# Nanobody design against sulfurtransferase TusA

The target is sulfurtransferase TusA: MSVTPNQTLDARNMSCPMPVLKTKKAMKGMEIGHVLEIIATDPGSMKDMASFCRTTGQELISSEEKSDKTYRFLIKKNK

The starting nanobody, numbered sequentially rather than by an antibody scheme: QVQLVESGGGLVQPGRSLRLSCAASGYDDIILLTAWYRQAPGKQRELVASIHIFYPDKYADSVKGRFTISRDNGKNTVYLQMNSLKPEDTAVYYCNVDLEGYWGQGTQVTVSS

Predicted complex (target, then binder):
Amino acid sequence: MSVTPNQTLDARNMSCPMPVLKTKKAMKGMEIGHVLEIIATDPGSMKDMASFCRTTGQELISSEEKSDKTYRFLIKKNK
Amino acid sequence: QVQLVESGGGLVQPGRSLRLSCAASGYDDIILLTAWYRQAPGKQRELVASIHIFYPDKYADSVKGRFTISRDNGKNTVYLQMNSLKPEDTAVYYCNVDLEGYWGQGTQVTVSS
Repeated sequence: MSVTPNQTLDARNMSCPMPVLKTKKAMKGMEIGHVLEIIATDPGSMKDMASFCRTTGQELISSEEKSDKTYRFLIKKNK
Repeated sequence: QVQLVESGGGLVQPGRSLRLSCAASGYDDIILLTAWYRQAPGKQRELVASIHIFYPDKYADSVKGRFTISRDNGKNTVYLQMNSLKPEDTAVYYCNVDLEGYWGQGTQVTVSS
């Protein structure tokens, strides 16, 4: 099932916790119901994005490790 | 708007302790990272300690074992417990949240005989 993001954040070549900090900042400016795509390279981002969504009440639509060792997240702003 | 208020500084003798507080107000979102920095006259501001919601606390090598960062369970207040203070800890101490570009006035810590 395909979801088209409303905004994309490039967090490649950033070490944790930078991707999740930038995700928080990007989502603050987004409308409720919009979807943020995040592309990261630090594998710790998988845990960080899950924890961020759980803690803040946002919806983690997908969390995927790509074959090129990048990580792609789709997060819907619920709040 | 967002305000950071550092407090708890003072003049103390070497070997004594102080507890600094960082209160953040007007910040309407969850704080992921709070960090204490210090700046002595003529020097660059340096990281002292940080507390992150998802990661272990971090400390500068010069303060490990002497300083402890902690967070109030009610949130928005972060503490720096400074034990076994040395003259080289003398500085203005600042807190910062989520690596934002705004800073408070800081709180002066002076360790002197």

All structures and binding changes here are computational predictions that no measurement has confirmed.

## Tyr55→Pro

Binder Tyr55, in CDR2, rests against the target's Cys16, Pro17 and Asp48 and hydrogen-bonds to Asp48. With proline in its place, predicted binding is about the same, and the starting design remains the parent. The variant cannot be placed reliably on the target, so its contacts are unknown, but the tyrosine appears dispensable.

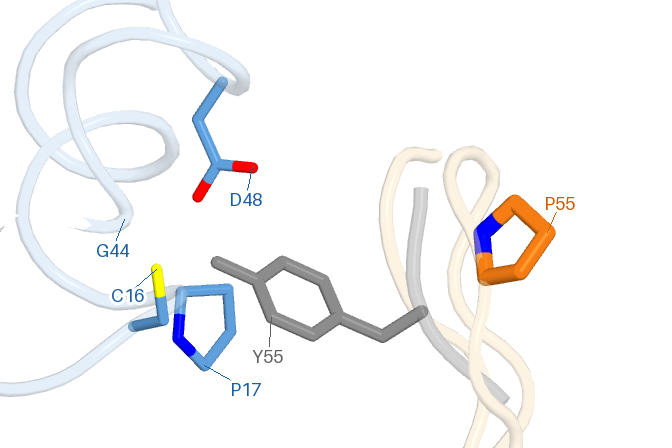
Tyr55→Pro beside target Cys16, Pro17 and Asp48, with the old side chain in gray, the new one in orange and target residues in blue. Each close-up shows one of several predicted models, with close polar atoms joined by dashes; the text follows the consensus of the predictions, so the two can differ.

## Tyr27→Asp

In CDR1, binder Tyr27 forms a hydrogen bond with target Lys24. The aspartate variant scores level with the parent and is not kept. Asp27 makes a salt bridge to target Lys28 instead, while binder Ile30 gains contact with target Thr56. Trading one exposed polar interaction for another probably yields little net gain.

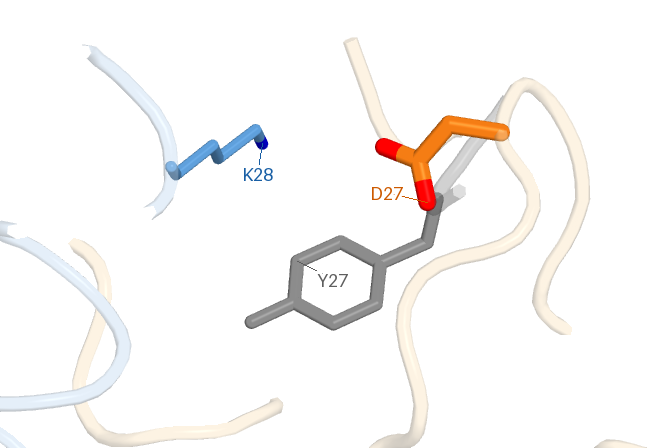
Tyr27→Asp near target Lys28, with the old binder laid onto the new pose.

## Asp28→Glu

Binder Asp28 pairs with target Lys28 in a salt bridge, and glutamate lengthens the side chain while preserving its charge. The mutation is expected to neither help nor hurt, so the parent stays. No dependable pose emerges, although a flexible lysine could plausibly accommodate either acid.

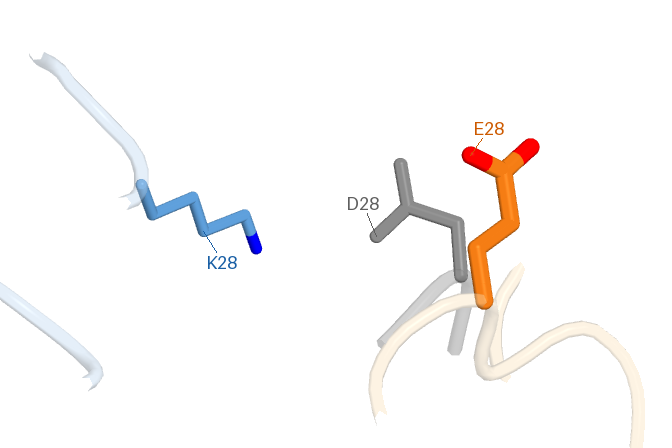
Asp28→Glu next to target Lys28.

## Leu33→Tyr and Leu99→Pro

Both binder leucines touch target Leu21, Leu33 from CDR1 and Leu99 from CDR3, and Leu99 also reaches target Met18. Replacing them together is predicted to diminish binding, and the pair is dropped. The variant's position on the target is uncertain. Tyrosine may bring a hydroxyl into a nonpolar patch, or proline may distort CDR3, but the two effects cannot be separated.

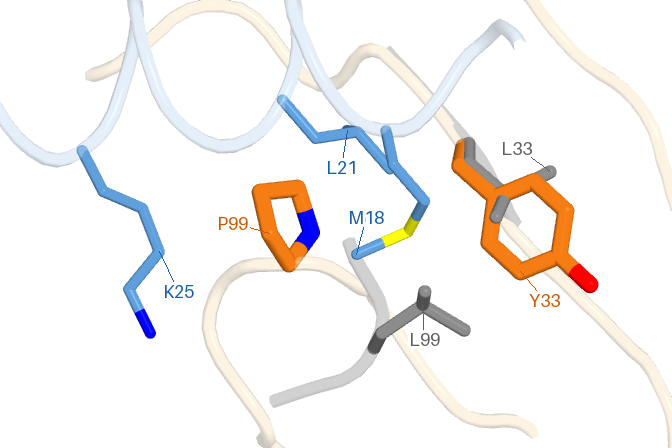
Leu33→Tyr and Leu99→Pro near target Met18, Leu21 and Lys25, with the variant laid onto the parent's pose.

## Phe54→Trp

Binder Phe54, in CDR2, lies against Ser51 and Phe52 on a target helix. The tryptophan variant is predicted to bind more tightly and becomes the parent.

Trp54 keeps both contacts, extends to target Val20 and hydrogen-bonds to target Asp48. Nearby, binder Leu32 exchanges contact with target Val20 for target Phe52. The larger ring probably fills this partly nonpolar site better, and its NH supplies a donor that phenylalanine lacks.

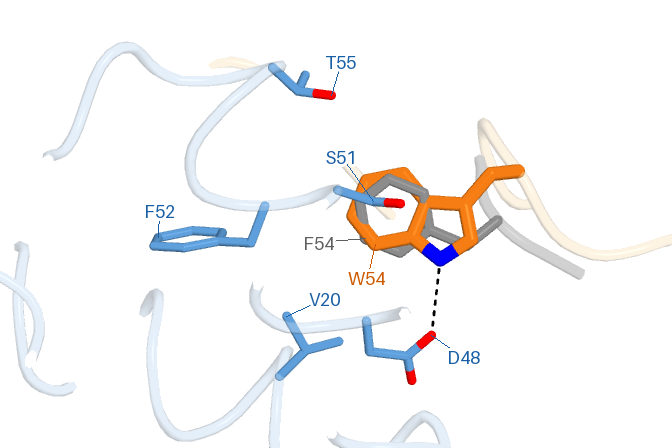
Phe54→Trp among target Val20, Asp48, Ser51, Phe52 and Thr55.

## Asp29→Gly

In the parent, CDR1 residue Asp29 forms a salt bridge with target Lys24. Removing its side chain leaves predicted affinity essentially unchanged, and the mutation is not carried forward. Gly29 makes no persistent contact with the target, which suggests that the salt bridge contributes little, as is common for charge pairs exposed to water.

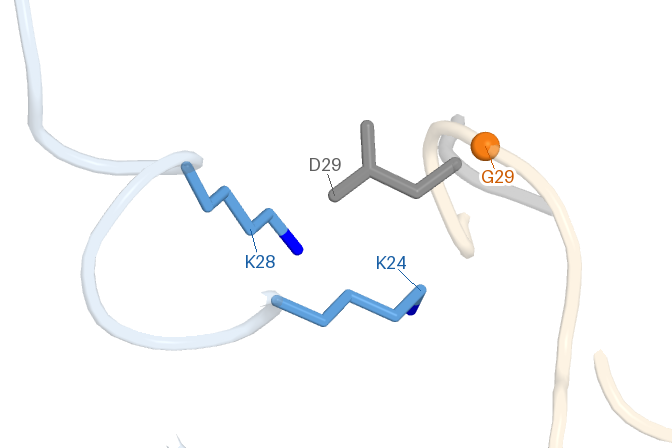
Asp29→Gly near target Lys24 and Lys28.

## Ile30→Val and Trp54→Phe

Binder Ile30 touches target Thr55 and hydrogen-bonds through its backbone to target Lys24. Binder Trp54 contacts the target's Val20, Ser51 and Phe52 and bonds to Asp48. Shrinking both residues is expected to reduce affinity, so the parent stands.

Val30 retains the isoleucine's contacts and adds target Thr56. Phe54 touches the same nonpolar site but loses the hydrogen bond. Since tryptophan alone scored above phenylalanine, the reversion is the likelier cause, though valine may contribute.

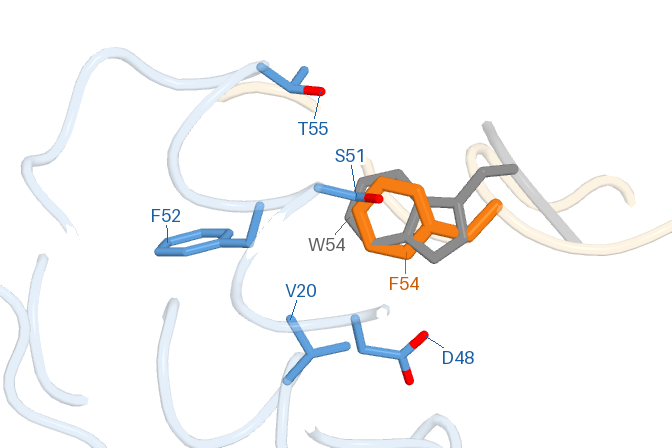
Trp54→Phe, part of the double mutation, beside target Val20, Asp48, Ser51, Phe52 and Thr55.

## Leu32→Thr

CDR1 residue Leu32 nestles among the target's Leu21, Lys24 and Phe52. With threonine here, the nanobody is predicted to bind far more weakly, and leucine is retained. The variant has no well-defined pose. A short, polar side chain probably cannot fill the nonpolar space between these residues, which points to Leu32 as an anchor.

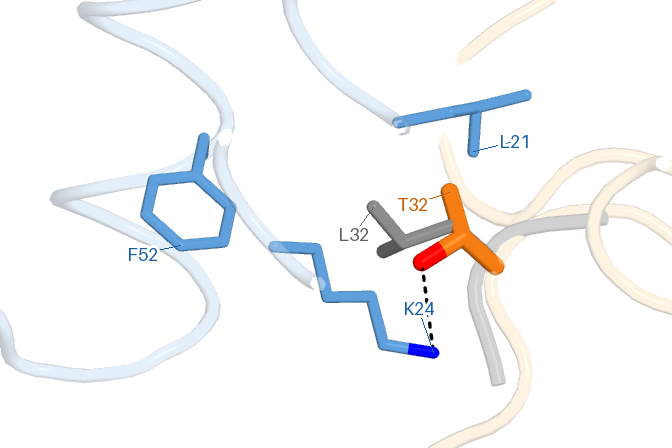
Leu32→Thr among target Leu21, Lys24 and Phe52.

## Trp54→Lys

Lysine replaces the binder ring that covers target Val20, Ser51 and Phe52 and hydrogen-bonds to target Asp48. This variant scores far below the parent and is discarded. Its binding arrangement is unresolved. Although lysine could in principle pair with Asp48, a thin, charged chain is probably a poor substitute for a broad aromatic face.

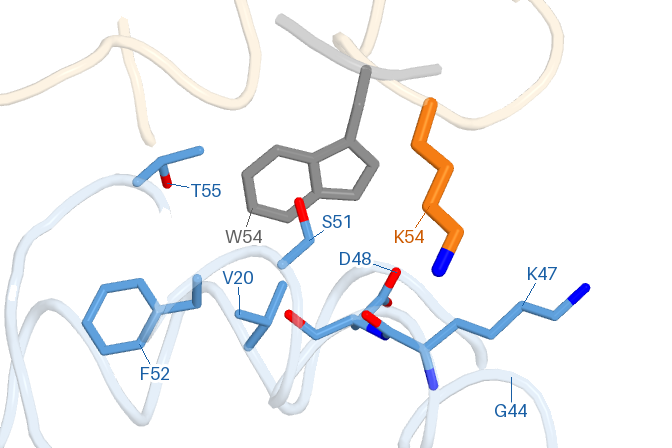
Trp54→Lys with target Val20, Lys47, Asp48, Ser51 and Phe52.

## His52→Phe

Binder His52, in CDR2, touches target Pro17. Phenylalanine at this position is expected to enhance affinity, and it joins Trp54 in the new parent.

The new ring contacts target Val20 as well as Pro17. Binder Tyr55 trades target Pro17 for Lys47, and binder Ile30 leaves target Thr55. Proline and valine offer only hydrocarbon side chains, so a nonpolar ring likely suits them better than the polar imidazole.

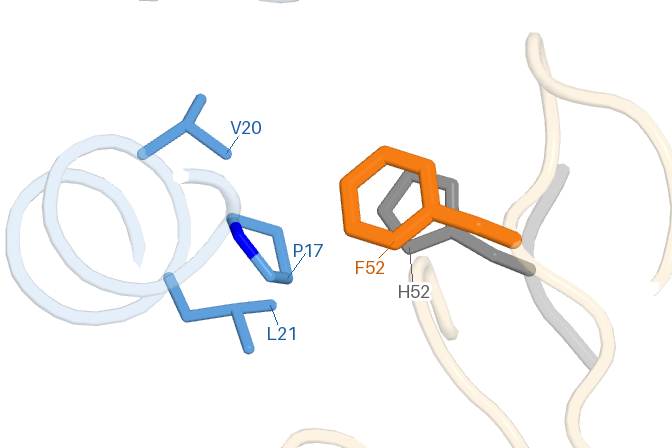
His52→Phe beside target Pro17, Val20 and Leu21.

## Tyr55→Arg

Binder Tyr55 now lies along target Lys47 and Asp48, hydrogen-bonding to the latter. Arginine is predicted to bind about as well, and the parent keeps its tyrosine. Arg55 forms a salt bridge with Asp48 but gives up the ring's packing. As proline also made little difference, this position seems to tolerate very different side chains.

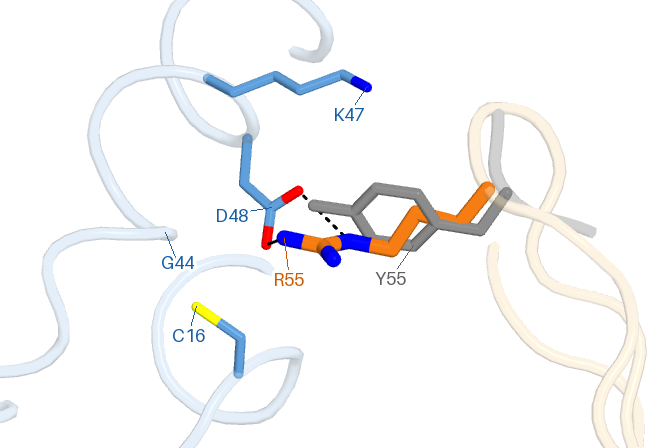
Tyr55→Arg near target Cys16, Gly44, Lys47 and Asp48.

## Asp98→Tyr

In CDR3, binder Asp98 touches target Leu21 and forms a salt bridge with target Lys24. The change to tyrosine is expected to hurt binding and is not adopted.

Tyr98 contacts target Met18 and Leu21 without the salt bridge, while binder Glu100 picks up bridges to target Lys24 and Lys28. Binder Asp29 and Tyr55 lose packing against target Lys28 and Lys47, respectively. The contacts give no clear explanation, but the ring may be too bulky for this spot.

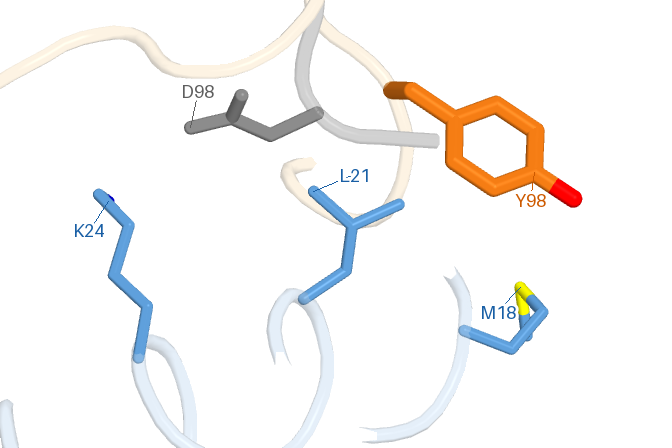
Asp98→Tyr beside target Met18, Leu21 and Lys24.

## Asp29→Phe and Asp98→Ser

Binder Asp29 lies against target Lys24 and Lys28 and pairs with Lys28, while binder Asp98 touches target Leu21 and pairs with Lys24. Together, the substitutions are predicted to diminish binding sharply, leaving the parent in place.

No trustworthy pose is available. Removing both acids may leave the lysines poorly matched, or phenylalanine may crowd them. Glycine was tolerated at position 29, so losing that charge alone is an unlikely explanation.

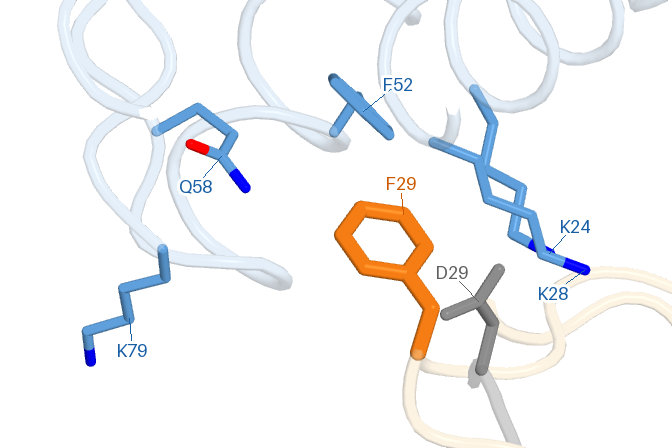
Asp29→Phe, part of the double mutation, near target Lys24, Lys28 and Phe52.

## Ile30→Gly and Trp54→Phe

Binder Ile30 now engages the target only through its backbone bond to Lys24. Binder Trp54 touches target Val20, Asp48, Ser51 and Phe52, with a hydrogen bond to Asp48. The double variant scores below the parent and is set aside.

Gly30 preserves the backbone bond, but Phe54 loses both Val20 and Asp48. The smaller ring could account for the decline, and glycine may also loosen CDR1.

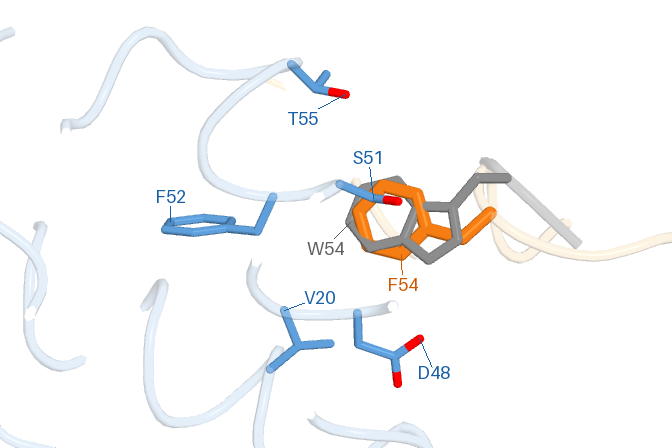
Trp54→Phe, made alongside Ile30→Gly, with target Val20, Asp48, Ser51, Phe52 and Thr55.

## Ile30→Leu and Leu33→Phe

Both mutations fall in the binder's CDR1, where the Ile30 backbone bonds to target Lys24 and Leu33 touches target Leu21. The combination is predicted to boost binding, and both pass into the new parent.

Leu30 keeps the backbone bond, and Phe33 spans target Pro17 and Leu21. Binder Phe52 gains contact with target Asp48, while the hydrogen bond from binder Trp54 moves from target Asp48 to Thr55. Broader coverage of the nonpolar patch is a plausible reason, but neither mutation is tested alone.

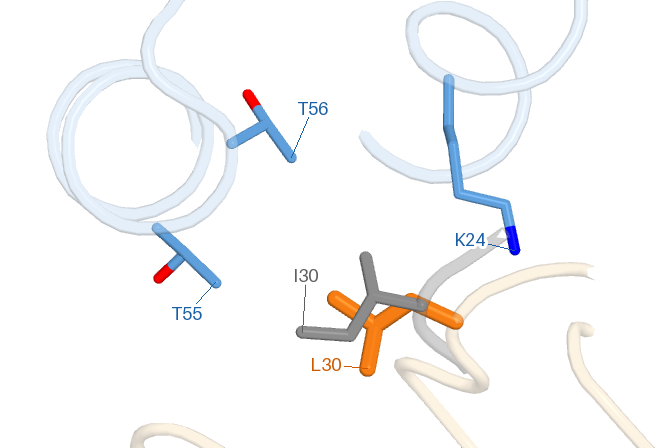
Ile30→Leu, made alongside Leu33→Phe, near target Lys24, Thr55 and Thr56.

## Asp98→Asn

Binder Asp98 still touches target Leu21 and pairs with target Lys24, and asparagine is a neutral residue of nearly the same shape. The variant is predicted to bind more tightly and takes over as parent.

Asn98 stays against Leu21, but the salt bridge disappears, as do the hydrogen bonds from binder Tyr27 and Leu30 to target Lys24. These losses do not explain the gain. Possibly a compact amide is easier to bury beside Leu21 than a charged carboxylate, without needing the room that tyrosine does.

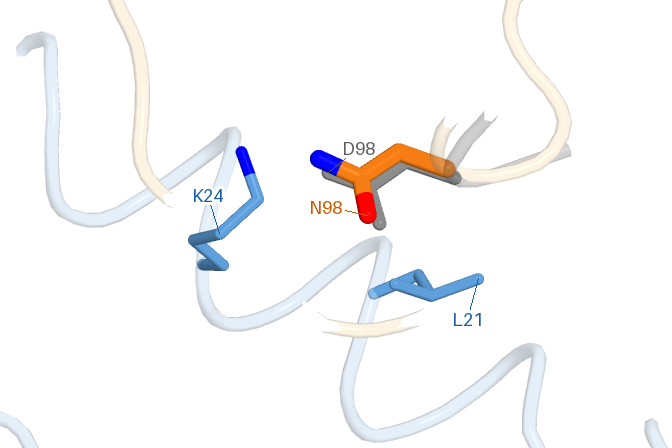
Asp98→Asn beside target Leu21 and Lys24.

## Trp54→Phe and Tyr55→Arg

Binder Trp54 covers the target's Val20, Ser51, Phe52 and Thr55 and hydrogen-bonds to Thr55. Binder Tyr55 touches target Lys47 and Asp48 and bonds to Asp48. Changing both has no clear effect on predicted binding, and the parent is retained.

Phe54 loses Val20 and the hydrogen bond, and binder Glu100 loses its salt bridge to target Lys25. Arg55 touches target Cys16, bonds to the backbone of target Gly44 and pairs with Asp48. These gains may offset the smaller ring, or tryptophan may matter less in this parent.

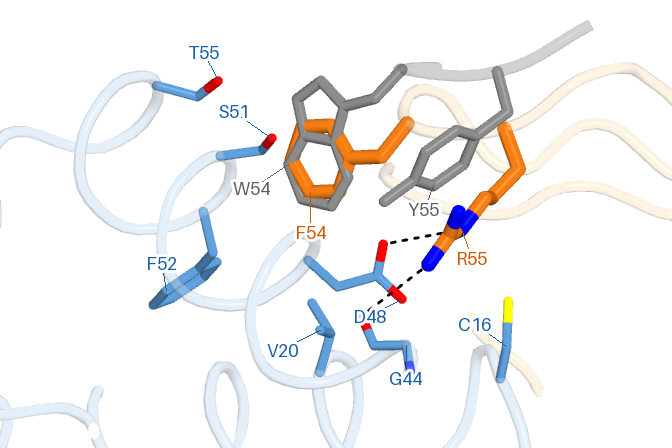
Trp54→Phe and Tyr55→Arg among target Cys16, Val20, Gly44, Asp48, Ser51, Phe52 and Thr55.

## The resulting design

The best design carries Ile30→Leu, Leu33→Phe, His52→Phe, Phe54→Trp and Asp98→Asn. It is predicted to bind far more tightly than the starting nanobody, and its interface is modelled with confidence.

Its sequence is: QVQLVESGGGLVQPGRSLRLSCAASGYDDLILFTAWYRQAPGKQRELVASIFIWYPDKYADSVKGRFTISRDNGKNTVYLQMNSLKPEDTAVYYCNVNLEGYWGQGTQVTVSS

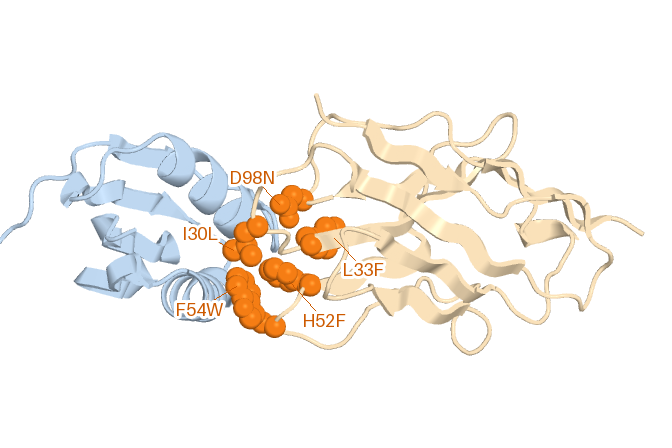
The whole complex, with TusA in pale blue, the nanobody in pale orange and side chains that differ from the start as orange spheres.

## What TusA wants from a binder

The predictions favor close coverage of the nonpolar surface formed by the target's Pro17, Met18, Val20, Leu21 and Phe52. Binder position 32 needs a hydrophobic residue such as leucine against Leu21 and the stem of Lys24. Binder position 52 prefers phenylalanine to histidine over Pro17 and Val20. Position 54 calls for an aromatic ring, preferably tryptophan, which can also hydrogen-bond to target Asp48 or Thr55. Binder Phe33 and Leu99 complete the cover over Pro17, Met18 and Leu21, though the evidence for them comes only from paired mutations. At binder position 98, compact, neutral asparagine is favored.

Individual polar contacts appear to matter less. Binder Asp29 and Glu100 pair with the target's Lys24, Lys25 and Lys28, but positions 27, 28, 29 and 55 each accept a substitution with little predicted change, and a new salt bridge is no guarantee of a gain.

The predictions argue against threonine at binder position 32, lysine at 54 and tyrosine at 98, and against combining Tyr33 with Pro99 or Phe29 with Ser98.